Mutational analysis of a nanobody against toxin ParE1/3/4

The target is toxin ParE1/3/4 from Nitrosomonadales, or possibly one domain of it, with the sequence: MAKTAQLEFAEWARKDLLEIARYIARDNPQRARSFVNELRQQCTLLVEQPGLGVARPDLAEDLRQLPYERYLIFFSETDFGILVERVLHSARNLPQQFD

The starting binder is a nanobody, numbered sequentially rather than by an antibody scheme: QVQLQESGGGLVQAGGSLRLTCALSERTVRSYSLGWFRQPPGKEREFVASLDRVFGDTHYTDSVKGRFTISRDNAENTLYLQMNSLKTEDTAVYYCAASSKLSSSLEERYDYWGQGTQVTVSS

Structure prediction before any mutation:
Amino acid sequence: MAKTAQLEFAEWARKDLLEIARYIARDNPQRARSFVNELRQQCTLLVEQPGLGVARPDLAEDLRQLPYERYLIFFSETDFGILVERVLHSARNLPQQFD
Amino acid sequence: QVQLQESGGGLVQAGGSLRLTCALSERTVRSYSLGWFRQPPGKEREFVASLDRVFGDTHYTDSVKGRFTISRDNAENTLYLQMNSLKTEDTAVYYCAASSKLSSSLEERYDYWGQGTQVTVSS
């Protein structure tokens, strides 16, 4: 039987998900849990179809992103599947070009 | 291709402070995710802190949170590690590292390394 593609979360992505849950839970604890589950489900889809993500070599080598609601899932393909690198709010400012 | 050189290490008493400096070649400090690692005597090299190139986020290992601060100076092309409230457990060779990928606590994500600078904290 062929090896099954793997979904892994980098340490910072796991911390991102925790912080997202904490942020939402301040006003809506039930939604915090359901939303994090939705984000994880999106990551599961990327294991099967990594092409759903858009390449962002302008940001970092081998980086891809997938939007989900107001968040961006940043991931890279690995030899065995998908590594989720970060999960960040889409309004998050990127460093200025002039910096 | 990028070269890194640490400086600022030395001998300091517990409770003291040191500021480590990592000079990068060319004007490249903003182009890399940057990290500090350390190797305590007789132990494996371990993650200390990182600064992400894209998002500017900082991350710290738990034992240094609130005491160490990673920062960069784009004009001087330099990475810093401010170390306050030093403990004898902080004694190690400290390395700076750079990656073209997003930052990580895993040393294998970093392709470029300095030579290391010794920090010794005496009681």

Every structure and binding outcome described here comes from computational prediction, and none from measurement.

1. The first design combines V54P and F55R in CDR2 and is expected to be a weaker binder than the starting nanobody, which remains the incumbent. Originally, Val54 rests against the target's Leu59, and Phe55 against its Phe74, Leu88 and Leu94. The mutant cannot be placed reliably, so its contacts are unknown. Arginine may suit this hydrophobic patch poorly, and proline may distort the loop, but the two effects cannot be separated.

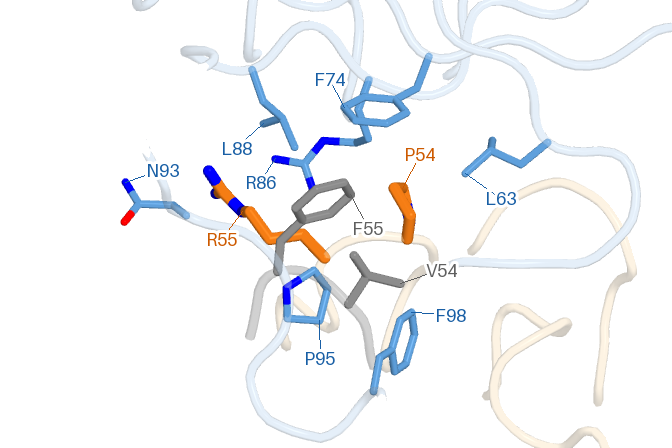
F55R and V54P near target Phe74, Leu88 and Pro95, with old side chains in gray, new ones in orange and target residues in blue. Here and below, any dashes link polar atoms that lie close in one sampled model; the text counts only contacts that most of the models share.

2. With S103D in CDR3, the modelled interface improves, and this design becomes the incumbent. Ser103 forms a backbone hydrogen bond to the target's helical residue Trp12, whereas Asp103 only grazes that tryptophan. The mutation adds a negative charge while keeping the side chain short, but the contacts do not explain the gain.

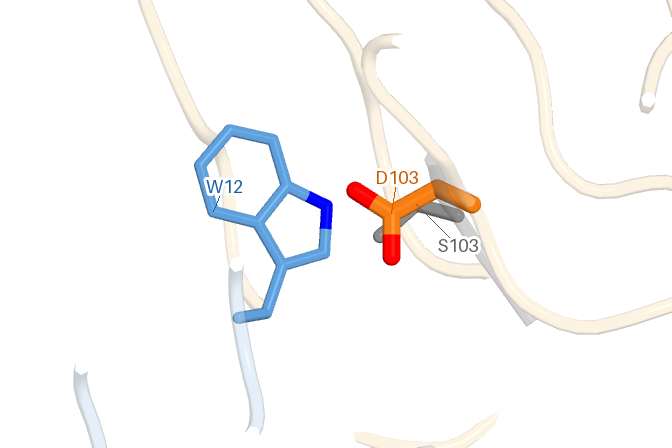
S103D beside Trp12 of the target.

3. Adding D57E and K101S makes the modelled interface deteriorate sharply, and neither is kept. In the incumbent, Asp57 forms salt bridges with the target's Arg86 and Arg92, while Lys101 lies against target Glu61 and pairs with target Asp62. No dependable binding mode emerges for the mutant. Glutamate preserves the charge but extends its reach, and serine removes a positive charge beside an acidic loop; either could be responsible.

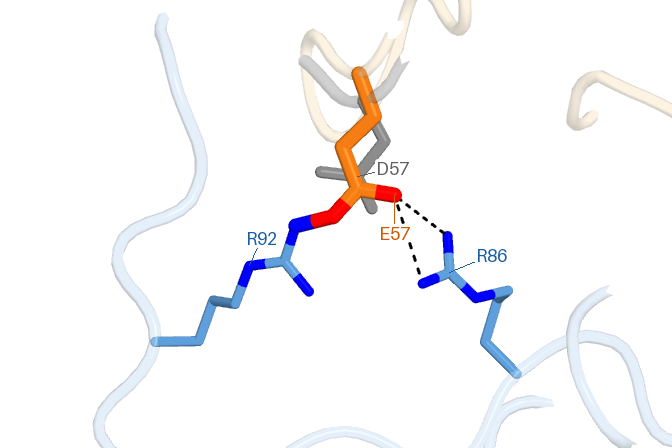
D57E with the target's Arg86 and Arg92.

4. The design carrying D57T, S104G and R109N is expected to be a much weaker binder and is set aside. Thr57 trades the salt bridges for a hydrogen bond to target Arg86 and contact with target Trp12. Asn109 loses the salt bridge from Arg109 to target Glu85, while position 104 stays marginal. The nanobody shifts, gaining contacts elsewhere but losing the backbone pairing of its Ser100 with target Glu61 and the packing of its Phe47 and Val54. Lost charge complementarity is a plausible cause, although no mutation is isolated.

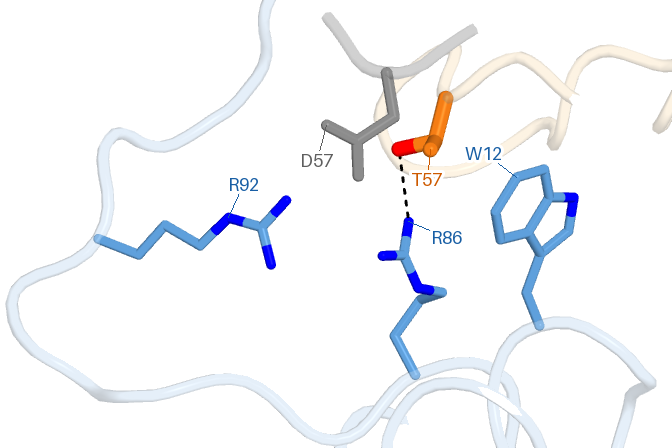
D57T among target residues Trp12, Arg86 and Arg92.

5. When S50N, S100L and S104E are introduced together, the modelled interface deteriorates greatly, so the incumbent stands. Ser100 holds the target's Glu61 through hydrogen bonds, including a backbone pairing, whereas Leu100 merely brushes target Ala60. Binder positions 50 and 104 make only glancing contact before and after. Despite some new contacts, the salt bridges from Lys101 and Arg109 to target Asp62 and Glu85 disappear. Leucine may be a poor partner for the acidic loop, though the other mutations could contribute.

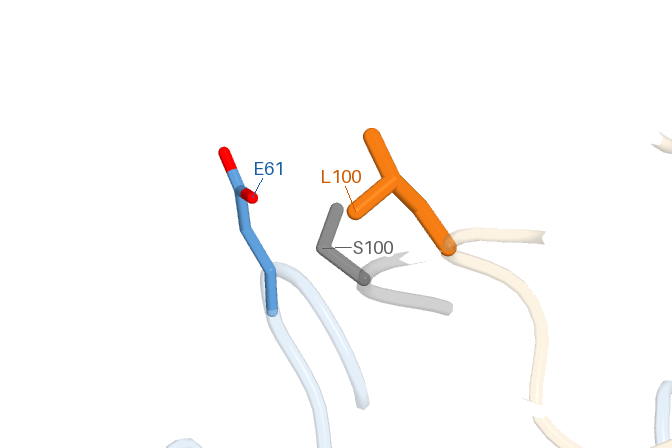
S100L next to target Glu61.

6. D103G alone gives what is expected to be a weaker binder, and Asp103 is retained. Both aspartate and glycine touch the target's Trp12 only lightly, so the contacts offer no explanation. One possibility is that glycine at this position leaves CDR3 too flexible.

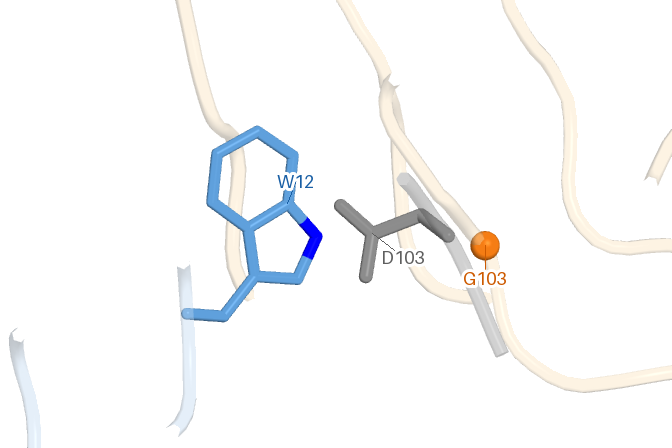
D103G alongside the target's Trp12.

7. The CDR3 mutations S100R and S105G improve the modelled interface, and both are carried forward. Arg100 keeps the backbone pairing with target Glu61 and adds a salt bridge to it. Gly105 gives up serine's hydrogen bond to target Glu11 and its close contact with Trp12. Nearby, the binder's Lys101 switches its salt bridge from target Asp62 to Glu61, and its Leu102 exchanges target Ala60 for Phe74 and Arg86. A better charge match with the acidic loop is a reasonable inference, but glycine may also help the binder's loop settle.

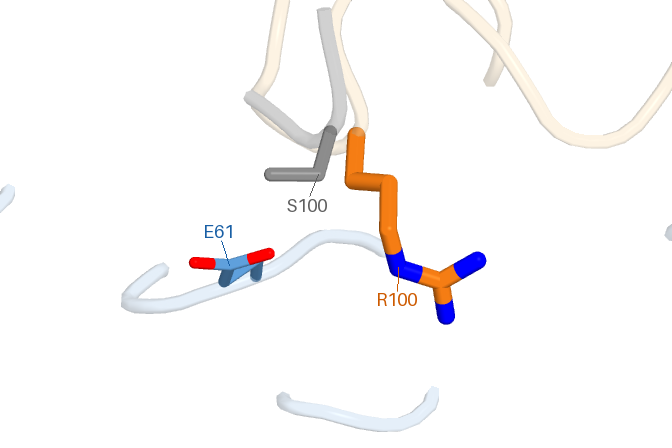
S100R with Glu61 of the target.

8. Made on its own, K101S is expected to yield a far weaker binder and is not adopted. The incumbent's Lys101 forms a salt bridge with the target's Glu61; with serine there, the prediction finds no trustworthy arrangement of the complex. This suggests that a long, positive side chain matters beside the acidic loop. It also means that the result of design 3 cannot be assigned to D57E.

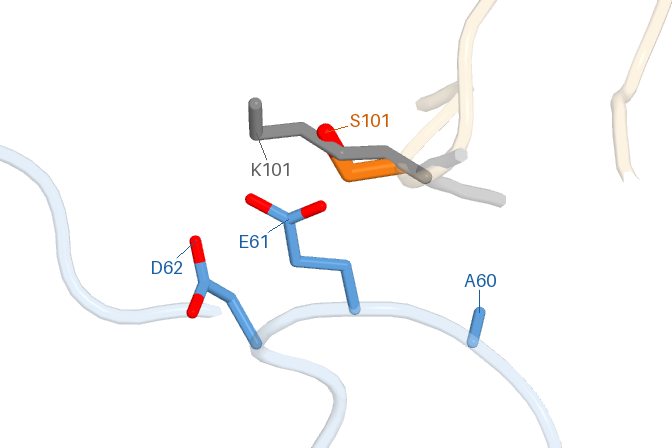
K101S near target Ala60, Glu61 and Asp62, with the variant laid onto the earlier design's pose.

9. The modelled interface deteriorates with G105M, so glycine stays. Methionine lies against the target's Glu11 and Trp12, which glycine hardly reaches, but other contacts change too. The binder's Lys101 returns from target Glu61 to Asp62, its Leu102 moves from target Phe74 back to Ala60, and its Arg30 leaves target Asp99. The extra local packing apparently does not repay the rearrangement around it.

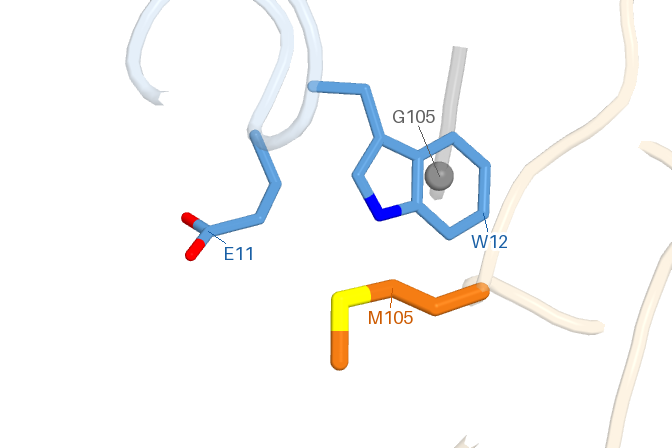
G105M beside target Glu11 and Trp12.

10. The single mutation D57V causes a large deterioration of the modelled interface and is discarded. Where aspartate bridges the target's Arg86 and Arg92, valine makes only faint contact with Arg86. Binder residues Val54 and Phe55 pick up target Pro95, but Lys101 loses its salt bridge and Arg109 loses contact with target Ser76 and Leu83. The likely reason is that a nonpolar side chain cannot replace a carboxylate facing two arginines.

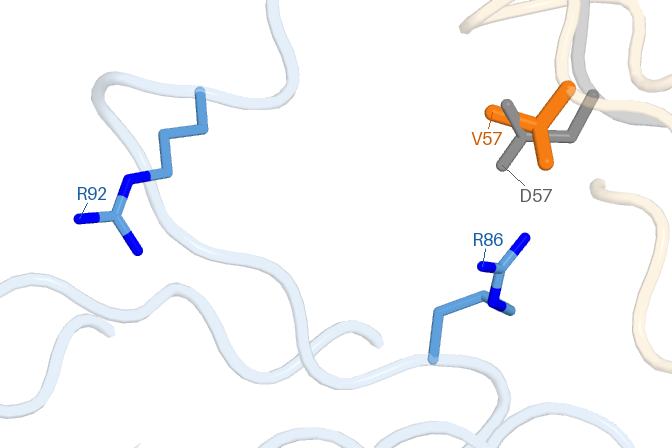
D57V with target residues Arg86 and Arg92.

11. Pairing R53I with V54K in CDR2 produces a design expected to be a weaker binder, leaving the incumbent unchanged. Ile53 loses arginine's hydrogen bond to the backbone of target Leu59 and its contact with Ala60. Lys54 still rests on target Leu59 and also reaches Phe98. The binder's Tyr32 now engages target Pro57, Leu59 and Ala60, while its Arg30 loses target Asp99 and its Lys101 loses the salt bridge to Glu61. The new contacts seem not to compensate for those lost.

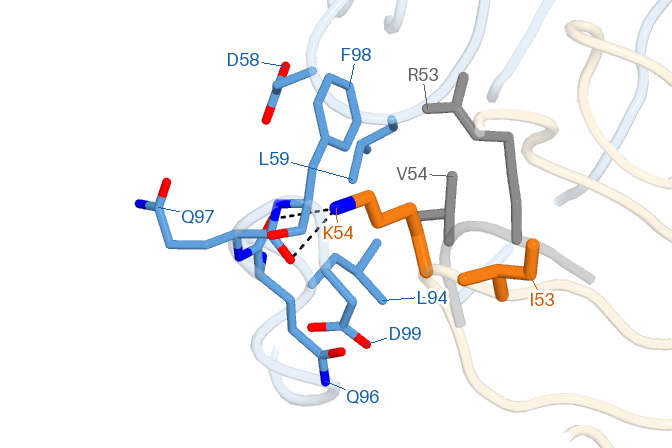
V54K and R53I near the target's Asp58, Leu59, Gln96 and Phe98.

12. With R100Y and R109K, the modelled interface deteriorates severely, and both arginines are kept. Tyr100 makes a hydrogen bond to target Asp62 in place of the backbone pairing and salt bridge with Glu61. Lys109, although still positive, holds none of arginine's contacts with target Ser76, Leu83 and Glu85. The nanobody repositions, and its Phe47 leaves target Trp12. Arginine's broad guanidinium group may supply geometry that lysine cannot, but the simultaneous change at position 100 leaves this uncertain.

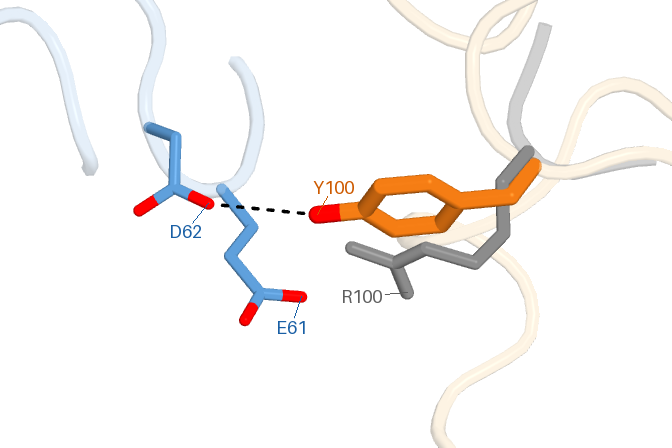
R100Y near target Glu61 and Asp62, with the old binder laid onto the new pose.

13. A much weaker binder is expected from F55I combined with D57G, and the design is dropped. In the incumbent, Phe55 covers the target's Phe74, Leu88 and Leu94, and Asp57 pairs with its Arg86 and Arg92. The mutant's placement is too uncertain for contacts to be assigned. Given design 10, removing the carboxylate could be enough to account for the result, so little can be inferred about isoleucine.

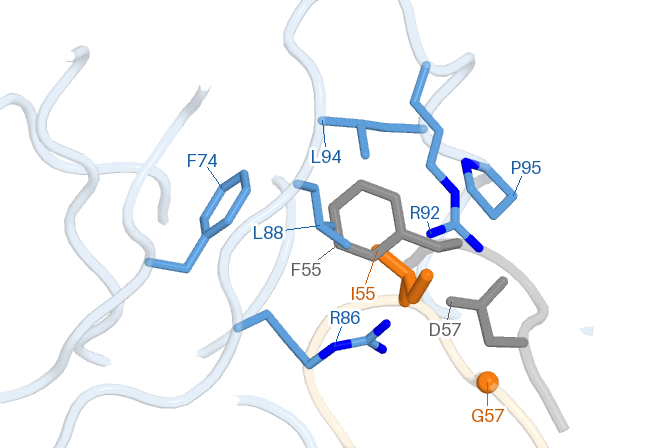
F55I and D57G among target Phe74, Arg86, Leu88, Arg92 and Leu94.

14. Introducing Y32V, R53I and V54K improves the modelled interface, and all three pass into the new incumbent. Val32 in CDR1 sits against the target's Ala60, whereas the previous incumbent's tyrosine has no persistent contact. Ile53 leaves target Leu59 and Ala60 and only skims Gln96 and Gln97, while Lys54 maintains contact with Leu59. The gain comes despite lost contacts from binder Arg30, Lys101 and Leu102. Because this design differs from design 11 only by Y32V, valine accounts for the reversal in this background, perhaps by fitting against Ala60 more easily than a bulky ring.

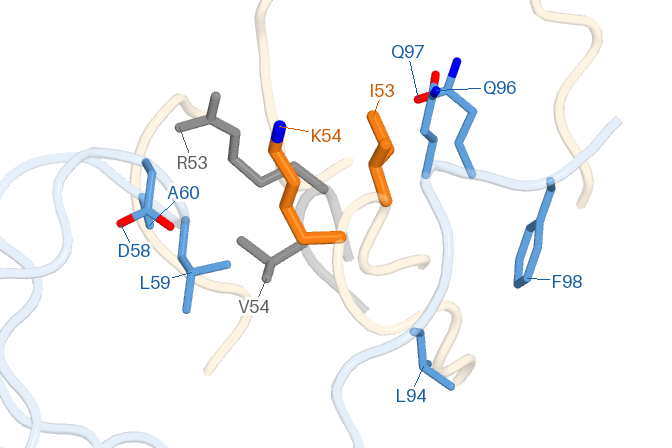
V54K and R53I with target Leu59, Ala60, Gln96 and Gln97.

15. The design with D52S and F55I is expected to be a stronger binder and replaces the incumbent. Asp52 lightly touches the target's Arg86, and Ser52 has no lasting target contact. Ile55 keeps phenylalanine's contact with target Leu88 but not with Phe74. These reduced contacts do not explain the improvement, and neither mutation can be credited alone. Isoleucine is at least tolerated here, which points toward D57G as the main liability in design 13.

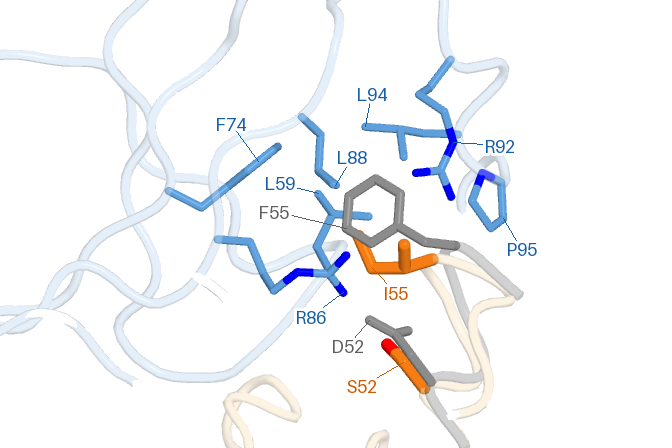
F55I and D52S near the target's Phe74, Arg86 and Leu88.

16. Under D103G and G105N, the modelled interface deteriorates markedly, and the incumbent is retained. Asp103 by now makes a hydrogen bond to target Trp12, which glycine loses. Asn105 gains a hydrogen bond to target Glu11, but the intervening Ser104 loses its backbone pairing with target Glu11 and Trp12, and the binder's Leu102 parts from target Arg86. Changing both neighbors of Ser104 probably disturbs the loop shape that this pairing requires.

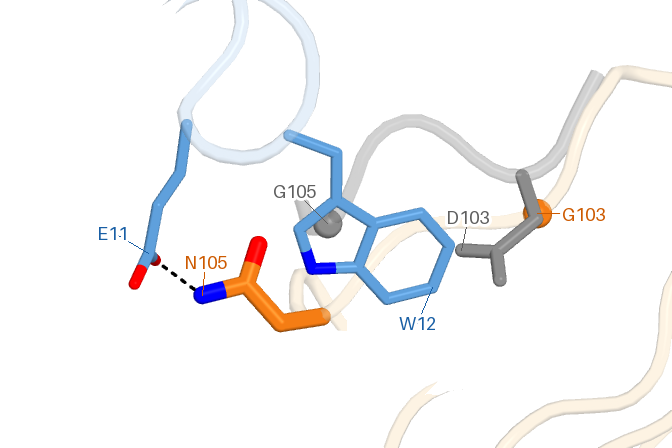
G105N and D103G beside Glu11 and Trp12 of the target.

17. D103W is expected to make a far weaker binder and is not carried forward. The mutation replaces the aspartate that hydrogen-bonds to the target's Trp12, and the resulting complex cannot be modelled with confidence. A large indole ring may simply not fit here. Serine, glycine and tryptophan all compare unfavorably with aspartate, suggesting a preference for a short, acidic side chain.

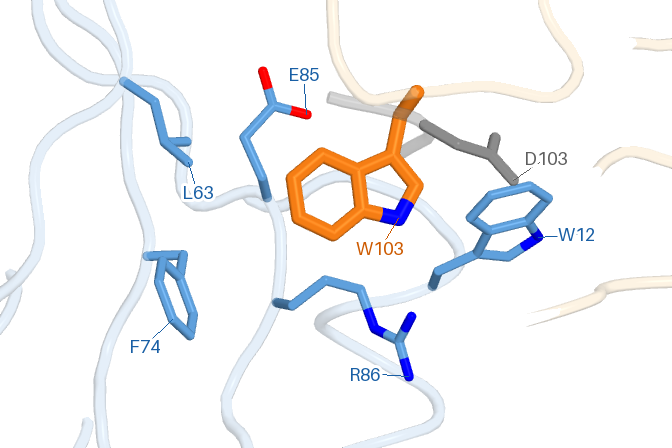
D103W with target Trp12, Leu63, Phe74, Glu85 and Arg86.

18. Combining S50M, I53K and K101N makes the modelled interface deteriorate substantially, so none is adopted. In the incumbent, Ser50 just reaches target Trp12, Ile53 has no stable partner, and Lys101 only brushes target Ala60 and Glu61. Such sparse contacts do not explain why the mutant lacks a reliable binding mode. Losing Lys101 has the same consequence in designs 3 and 8, which makes K101N a suspect without excluding the other mutations.

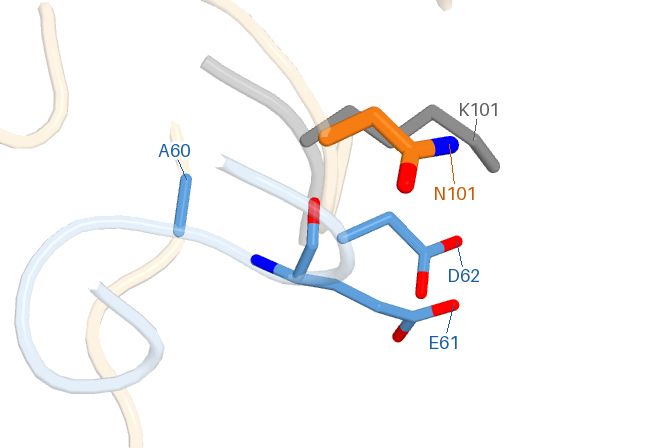
K101N near target Ala60, Glu61 and Asp62, with the variant superimposed on the earlier design's pose.

The best overall is design 15, which carries Y32V, D52S, R53I, V54K, F55I, S100R, S103D and S105G. Its interface is predicted with confidence, and it is expected to be a much stronger binder than the starting nanobody. Its sequence is: QVQLQESGGGLVQAGGSLRLTCALSERTVRSVSLGWFRQPPGKEREFVASLSIKIGDTHYTDSVKGRFTISRDNAENTLYLQMNSLKTEDTAVYYCAASRKLDSGLEERYDYWGQGTQVTVSS

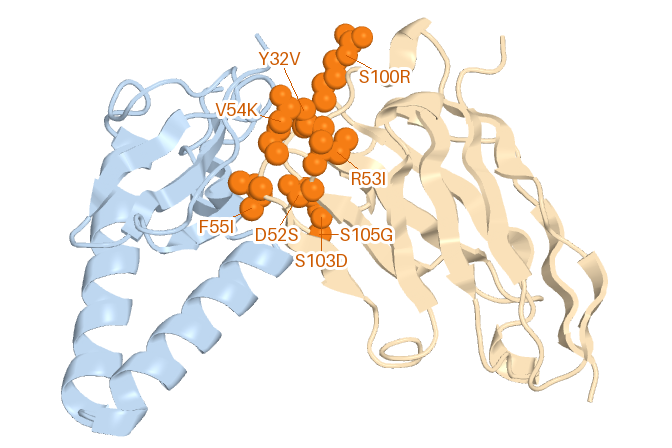
The whole final complex, with the target in pale blue, the binder in pale orange and side chains that differ from the start as orange spheres.

Against this target, the predictions favor a binder that matches three charged sites. The binder's Asp57 supplies a carboxylate to target Arg86 and Arg92. Its Arg109 pairs with target Glu85 while also contacting Ser76 and Leu83. Its Arg100 and Lys101 place long, positive side chains by the target's acidic loop, with the backbone of Arg100 bonded to Glu61, although neither keeps a salt bridge in the final model.

Around these sites, the predictions favor compact nonpolar packing. Binder Val32 meets target Ala60, Ile55 meets target Leu88, and Lys54 lies along target Leu59 and Pro95. A short acid at position 103 and glycine at 105 appear to support the backbone pairing of Ser104 with target Glu11 and Trp12. The binder's Phe47 and His59 also contact Trp12, and its Leu102 and Leu106 add further packing, but these four are untested by mutation.

The predictions disfavor neutralizing Asp57, replacing Lys101, placing glycine or tryptophan at position 103, and enlarging Gly105. On the less direct evidence of combined mutations, they also disfavor replacing Arg109, putting leucine or tyrosine at position 100, and introducing arginine at position 55.